Substitutions in a minibinder against YcnE

The target is the putative monooxygenase YcnE from Alphaproteobacteria.

Target sequence: MIGICAQFTIQDGKAAEFEAMLTEFVTTVKAKEPGATVYQLCKNAKAENEYFMLELYADQAALDAHGKTDHMAALVAKIGQFLAGPPKLVQGPALF

Starting binder sequence: SLSEEEMLKIIREEIVDILKEEMDKRNGNLNSDILAEIMEEVWEIVKKVVKEYGDGDVSEEEIHELWNLSLEELVEVEKELRQ

Computed backbone of the complex, before any changes:
């Protein structure tokens, strides 16, 4: 399995709309990508405009497929309206 | 100074070069961590282009608007290169 933490910093005043967009996106991922066994948007409890996505993929093929989906392309095209800067990702193999 | 549309054309050319290089290295396989790295490179290009060709008083809102348009271009260029 492969784990990812994706961190997003959101422009002031846009957090609610970002959450609505990402809630719909996460719903799509859960419906269409069984290989994304964990896909959970979280809000940083100590920073108002900061979010992170916790992700777990069954294997490399599932992760590669996620990056090629039409809904991922649509997200990349829209997310710039909300991001205060580029996202930060950490990823690696699950140890257990 | 250049208009937003003129700056976007310069940024698009840089995006084409980045995507061709990354797709060639990976035989067309771009996953989400590579896309995030490319988004970071695009962000740096946007800042560079605005500094070099923009009016000296460009607001954060104008930078973020150009960033958003550049990400739309990234998606479109990636589709074109796969065809």
């Amino acid at each position: 399995m492969i784990g990812i933490c994706a961190q997003f910093t959101i422009q002031d005043g846009k957090a609610a709309e970002f959450e609505a967009m990402l809630t719909e996106f996460v719903t799509t991922v859960k419906a269409k990508e069984p290989g994304a066994t964990v896909y959970q948007l979280c809000k940083n409890a100590k920073a108002e405009n900061e979010y992170f996505m916790l992700e777990l993929y069954a294997d490399q093929a599932a992760l590669d497929a996620h990056g090629k989906t039409d809904h991922m392309a649509a997200l990349v095209a829209k997310i710039g309206q909300f991001l205060a800067g580029p996202p930060k990702l950490v990823q690696g193999p699950a140890l257990f | 100074s250049l208009s937003e549309e003129e700056m976007l054309k310069i940024i698009r050319e840089e995006i084409v070069d980045i995507l061709k290089e990354e797709m060639d290295k990976r035989n067309g396989n771009l996953n989400s961590d590579i896309l995030a790295e490319i988004m970071e490179e695009v962000w740096e290009i946007v800042k560079k282009v605005v500094k070099e060709y923009g009016d000296g008083d460009v607001s954060e809102e104008e930078i973020h608007e150009l960033w958003n348009l550049s990400l739309e271009e990234l998606v479109e260029v990636e589709k074109e290169l796969r065809q």

All structures and changes in binding described here are computed predictions rather than measurements.

In the presence of Asn29→Leu, predicted binding appears about the same as that of the starting binder, which serves as the template until a better mutant replaces it. Asn29, in a binder loop, hydrogen-bonds to target Lys68. Leucine cannot make that side-chain bond but rests against target Asp64 and Lys68, so the added packing may offset the loss.

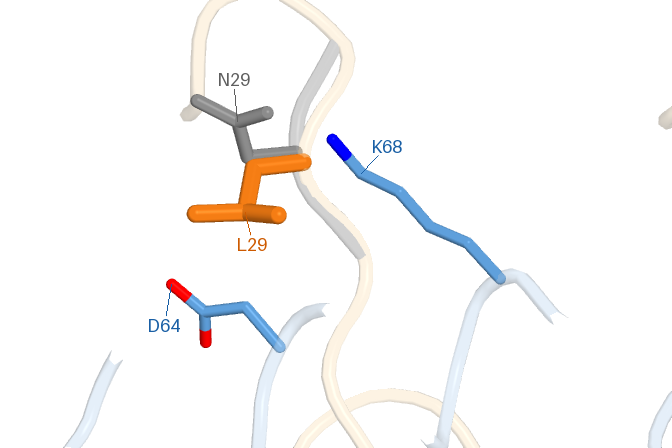
Asn29→Leu beside target Asp64 and Lys68, with the old side chain in gray, the new one in orange and target residues in blue. Only one of the repeated predictions is pictured each time, with dashes for its possible hydrogen bonds; some don't hold up in repeat predictions, and the text doesn't count them.

The binder bearing Leu71→Gly is predicted to underperform the template by a wide margin. Leu71, in helix 3, only grazes target Val76, Ala77, Ile79 and Gly80, yet the mutant cannot be placed reliably on the target. Glycine probably both uncovers this nonpolar patch and destabilizes the binder helix.

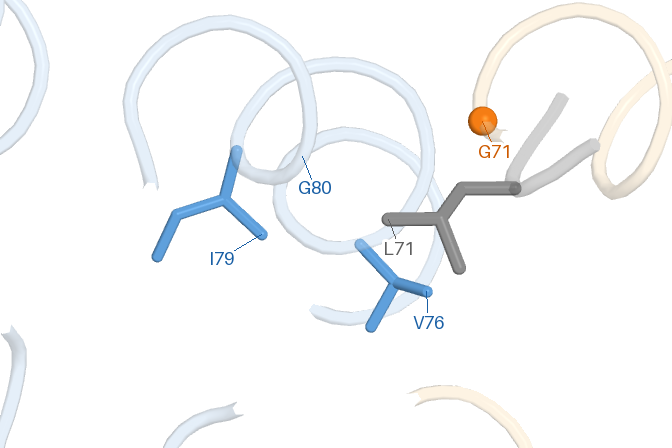
Leu71→Gly with target Val76, Ile79 and Gly80.

For the Glu40→Phe mutant, we expect weaker binding than the template's. Glu40, in helix 2, lies against target Pro86, whereas phenylalanine leaves the binding mode uncertain. The flexible stem of glutamate may fit against the proline in a way that a bulky ring cannot.

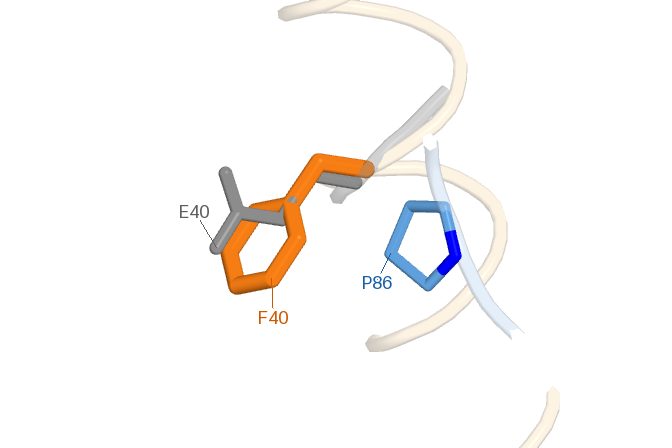
Glu40→Phe with target Pro86.

With Met39→Arg, modelled binding appears greatly diminished. Met39 reaches from helix 2 to target Pro87, and no dependable complex emerges with arginine. A likely reason is that a charged group is costly to bury where methionine meets a nonpolar surface.

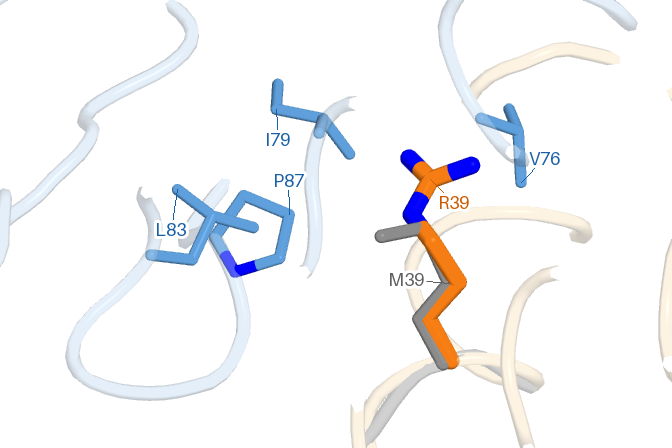
Met39→Arg laid onto the template's pose, with target Val76, Ile79, Leu83 and Pro87.

The binder bearing Asn31→Arg is predicted to perform like the template. Loop residue Asn31 makes only glancing contact with target Gln60 and Asp64, while arginine settles against Asp64. Although their charges are complementary, the closer contact brings no clear benefit, and asparagine is retained.

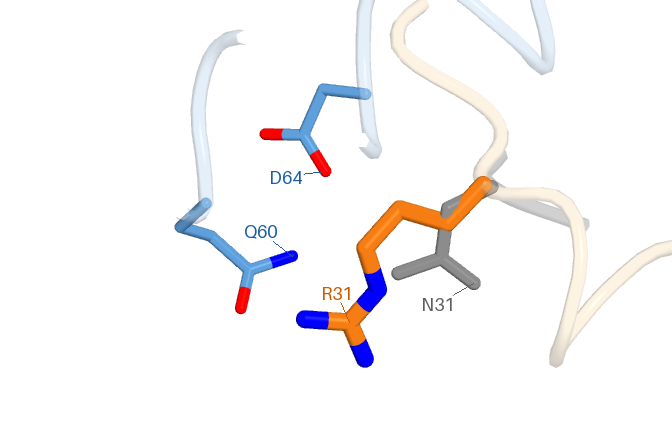
Asn31→Arg with target Gln60 and Asp64.

For the Leu74→Ile mutant, we expect binding on par with the template's. Leu74, in helix 3, brushes target Val76, and isoleucine has no consistent contact with the target. So marginal an interaction seems to cost little when lost, and the template is unchanged.

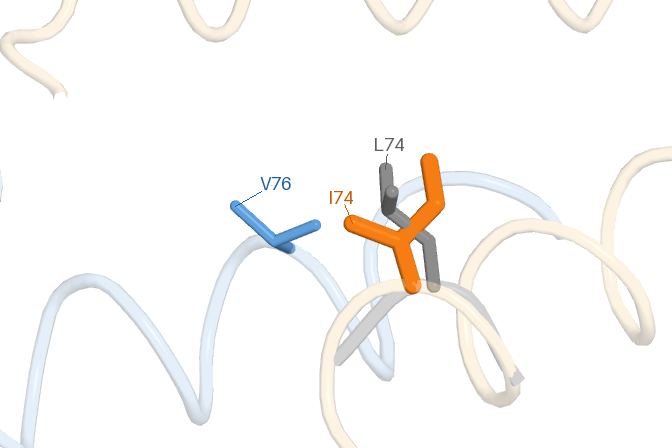
Leu74→Ile with target Val76.

In the presence of Trp43→Ser, computed binding appears sharply reduced. Trp43, in helix 2, lies over Gly85 and Pro86 in a target loop, and the serine mutant has no well-defined placement. Glycine leaves its backbone accessible to a broad, flat ring, and a small polar side chain presumably cannot cover the same surface.

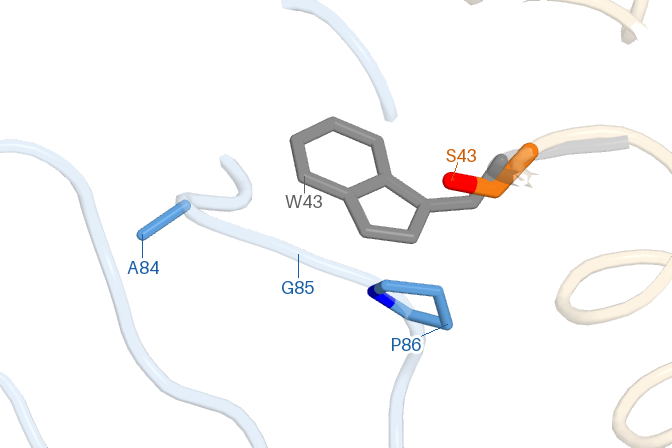
Trp43→Ser with target Ala84, Gly85 and Pro86.

The binder bearing Trp43→Lys is predicted to fall far below the template. The contacts with target Gly85 and Pro86 again give way to an uncertain complex. Lysine is long but narrow and charged, which suggests that reach alone cannot replace the indole ring.

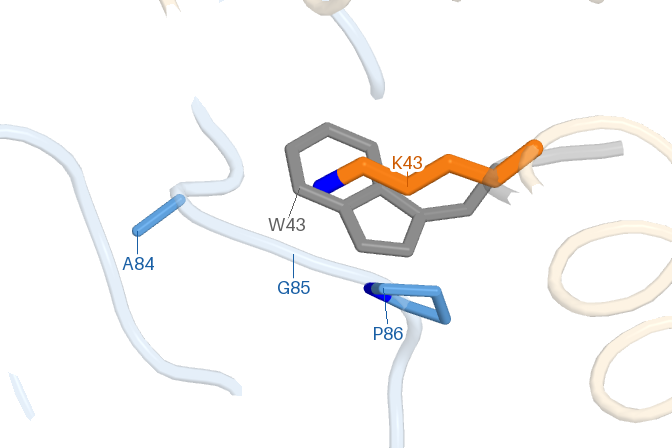
Trp43→Lys with target Ala84, Gly85 and Pro86.

For the Met39→Trp mutant, we expect much weaker binding than the template's. Where methionine meets target Pro87, tryptophan yields no trustworthy arrangement of the two chains. Since arginine also fares badly, the site may require a side chain that is slender as well as nonpolar.

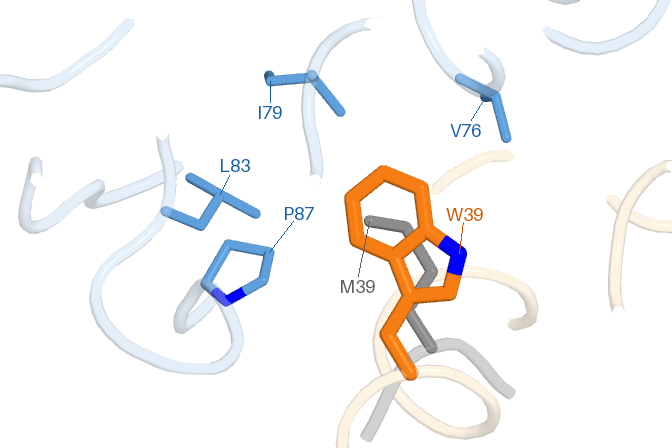
Met39→Trp with target Val76, Ile79, Leu83 and Pro87.

With Trp43→Val, predicted binding appears severely diminished. Valine keeps a hydrophobic group at the position facing target Gly85 and Pro86, yet the binder's placement becomes unreliable. Together with serine and lysine, this points to the breadth of the aromatic surface as the important property, and Trp43 stays.

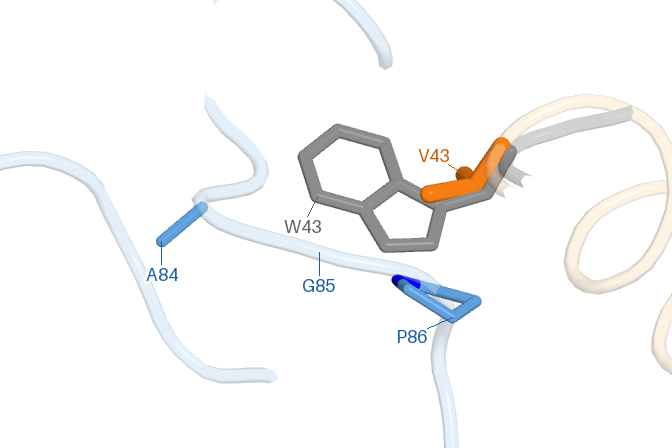
Trp43→Val laid onto the template's pose, with target Ala84, Gly85 and Pro86.

The binder bearing Asn68→Asp is predicted to outperform the template. At this helix 3 position, both residues sit against target Gly80 and Gln81 and hydrogen-bond to the Gln81 backbone. Elsewhere, binder Asn29 gains contact with target Asp64. The unchanged local contacts do not explain the improvement, although the new charge or a small shift in the binder's seating may contribute. This mutant becomes the template.

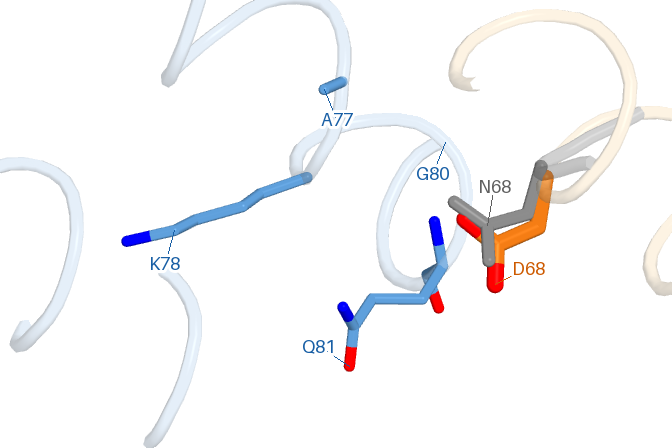
Asn68→Asp with target Ala77, Lys78, Gly80 and Gln81.

For the Asp33→Val mutant, we expect much stronger binding than the template's. Both side chains contact target Gln91 from helix 2, but valine is probably easier to bury against the target strand than a carboxylate, which holds water tightly. Binder Asn31 also gains packing and a hydrogen bond with target Asp64, while binder Leu35 loses contact with target Met72, so the benefit may not be wholly local. Val33 joins Asp68 in the template.

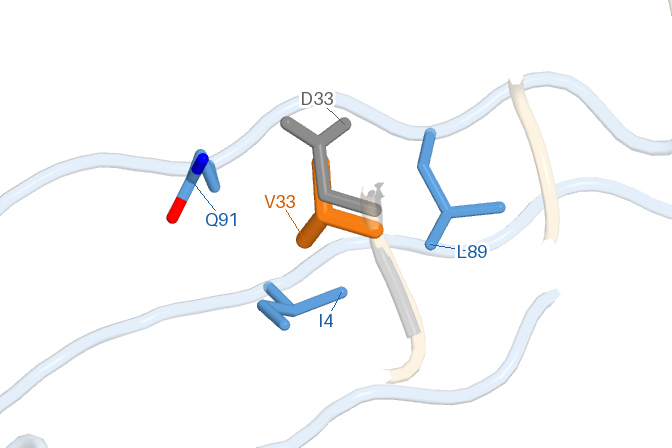
Asp33→Val with target Ile4, Leu89 and Gln91.

In the presence of Ser32→Thr, modelled binding appears essentially unaffected. Ser32, in helix 2, lightly contacts target Ile4, Leu63, His66, Gly67, Met72 and Leu89. Threonine, with its extra methyl group, sits more firmly against His66 and Met72, but this does not translate into an advantage, and serine is kept.

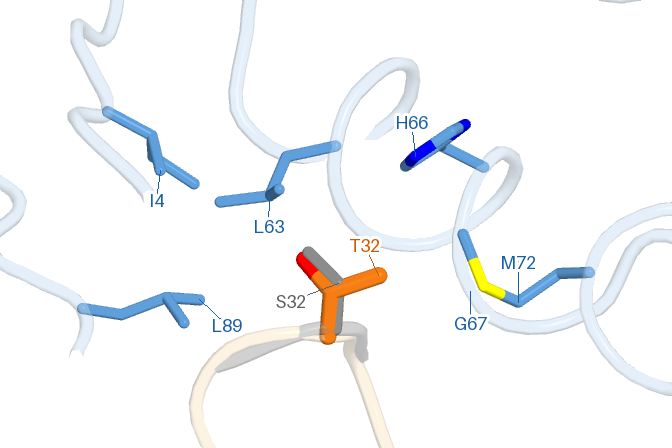
Ser32→Thr with target Ile4, Leu63, His66, Gly67, Met72 and Leu89.

The binder bearing Glu72→Lys is predicted to surpass the template. Glu72, in helix 3, scarcely reaches target Ala77, whereas lysine lies against it and hydrogen-bonds to its backbone. The gain plausibly arises because lysine's amino group can donate a bond to a backbone carbonyl, which a carboxylate cannot. Binder Trp43 also picks up contact with target Ala84, and binder Asn29 loses its hydrogen bond to target Lys68. Lys72 is carried forward.

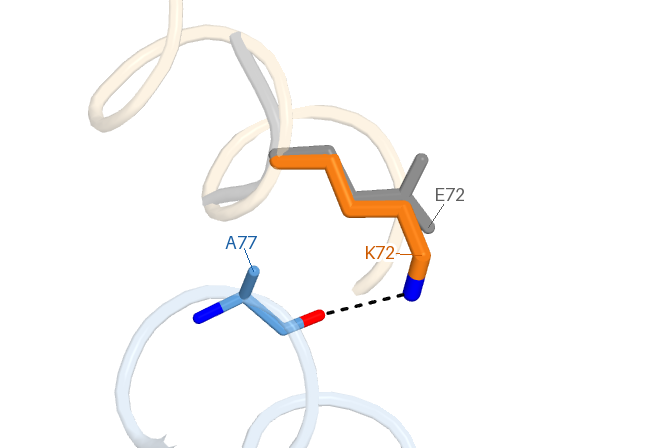
Glu72→Lys with target Ala77.

For the Val42→Ile mutant, we expect binding comparable to the template's. Neither residue at this helix 2 position engages the target consistently. The contact between binder Trp43 and target Ala84 disappears without evident cost, suggesting that it contributes little, and Val42 remains.

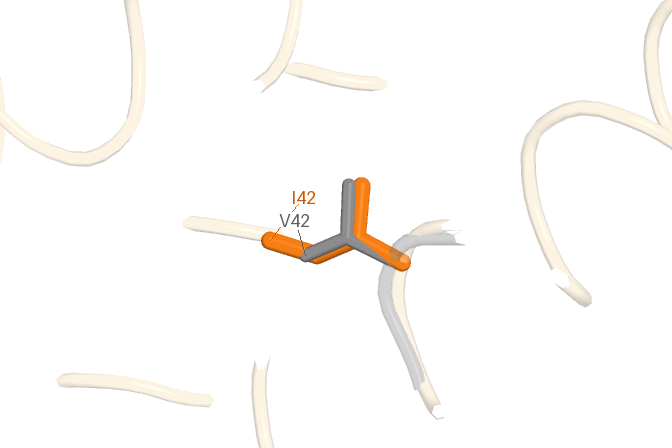
Val42→Ile, with no target residue near enough to be drawn.

With Ile11→Val, computed binding appears largely unchanged. Position 11 lies in helix 1, where neither side chain maintains contact with the target. The slightly smaller residue seems to be tolerated, but it is not adopted.

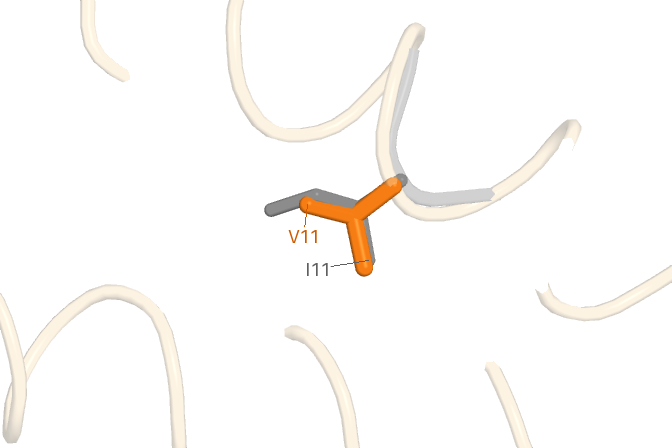
Ile11→Val, with no target residue near enough to be drawn.

The best design overall is Asp33→Val/Asn68→Asp/Glu72→Lys. It is predicted to bind far better than the starting binder, and its interface is modelled with confidence.

Final binder sequence: SLSEEEMLKIIREEIVDILKEEMDKRNGNLNSVILAEIMEEVWEIVKKVVKEYGDGDVSEEEIHELWDLSLKELVEVEKELRQ

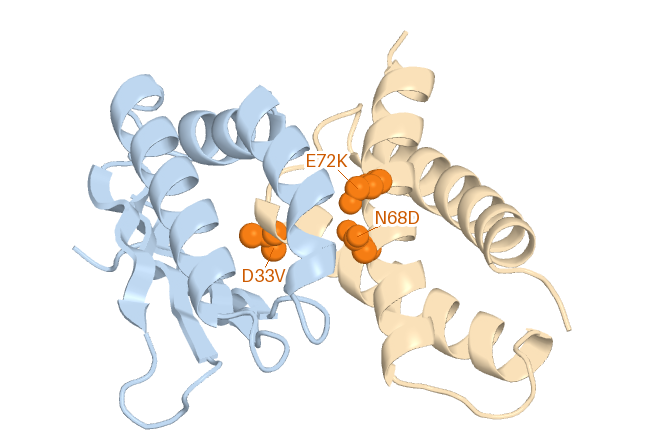
The final complex, with the target in pale blue, the binder in pale orange and the side chains that differ from the start as orange spheres.

The predictions favor a binder that covers the target loop from Ala84 to Pro87 with closely fitted side chains. In helix 2, this means a broad aromatic at position 43, a slender nonpolar residue at 39 and glutamate rather than phenylalanine at 40. Against the target strand, where binder Ala36 meets Leu89, a small hydrophobic residue at 33 is strongly preferred to aspartate.

In binder helix 3, the predictions favor leucine at 71, despite its light contacts, along with aspartate at 68 and lysine at 72, both of which bond to the target backbone. Binder His64, Trp67 and Val75 complete this face, contacting target residues that include Ala84, Gly80 and Val76 respectively, although no substitution tests them. Binder Asn29 and Asn31 hydrogen-bond to target Asp64 in the final design, but the replacements tried there in the starting binder are neutral, as are conservative changes at 11, 32, 42 and 74. The changes to avoid, on these predictions, are removing the ring at 43, adding charge or bulk at 39, and placing phenylalanine at 40 or glycine at 71.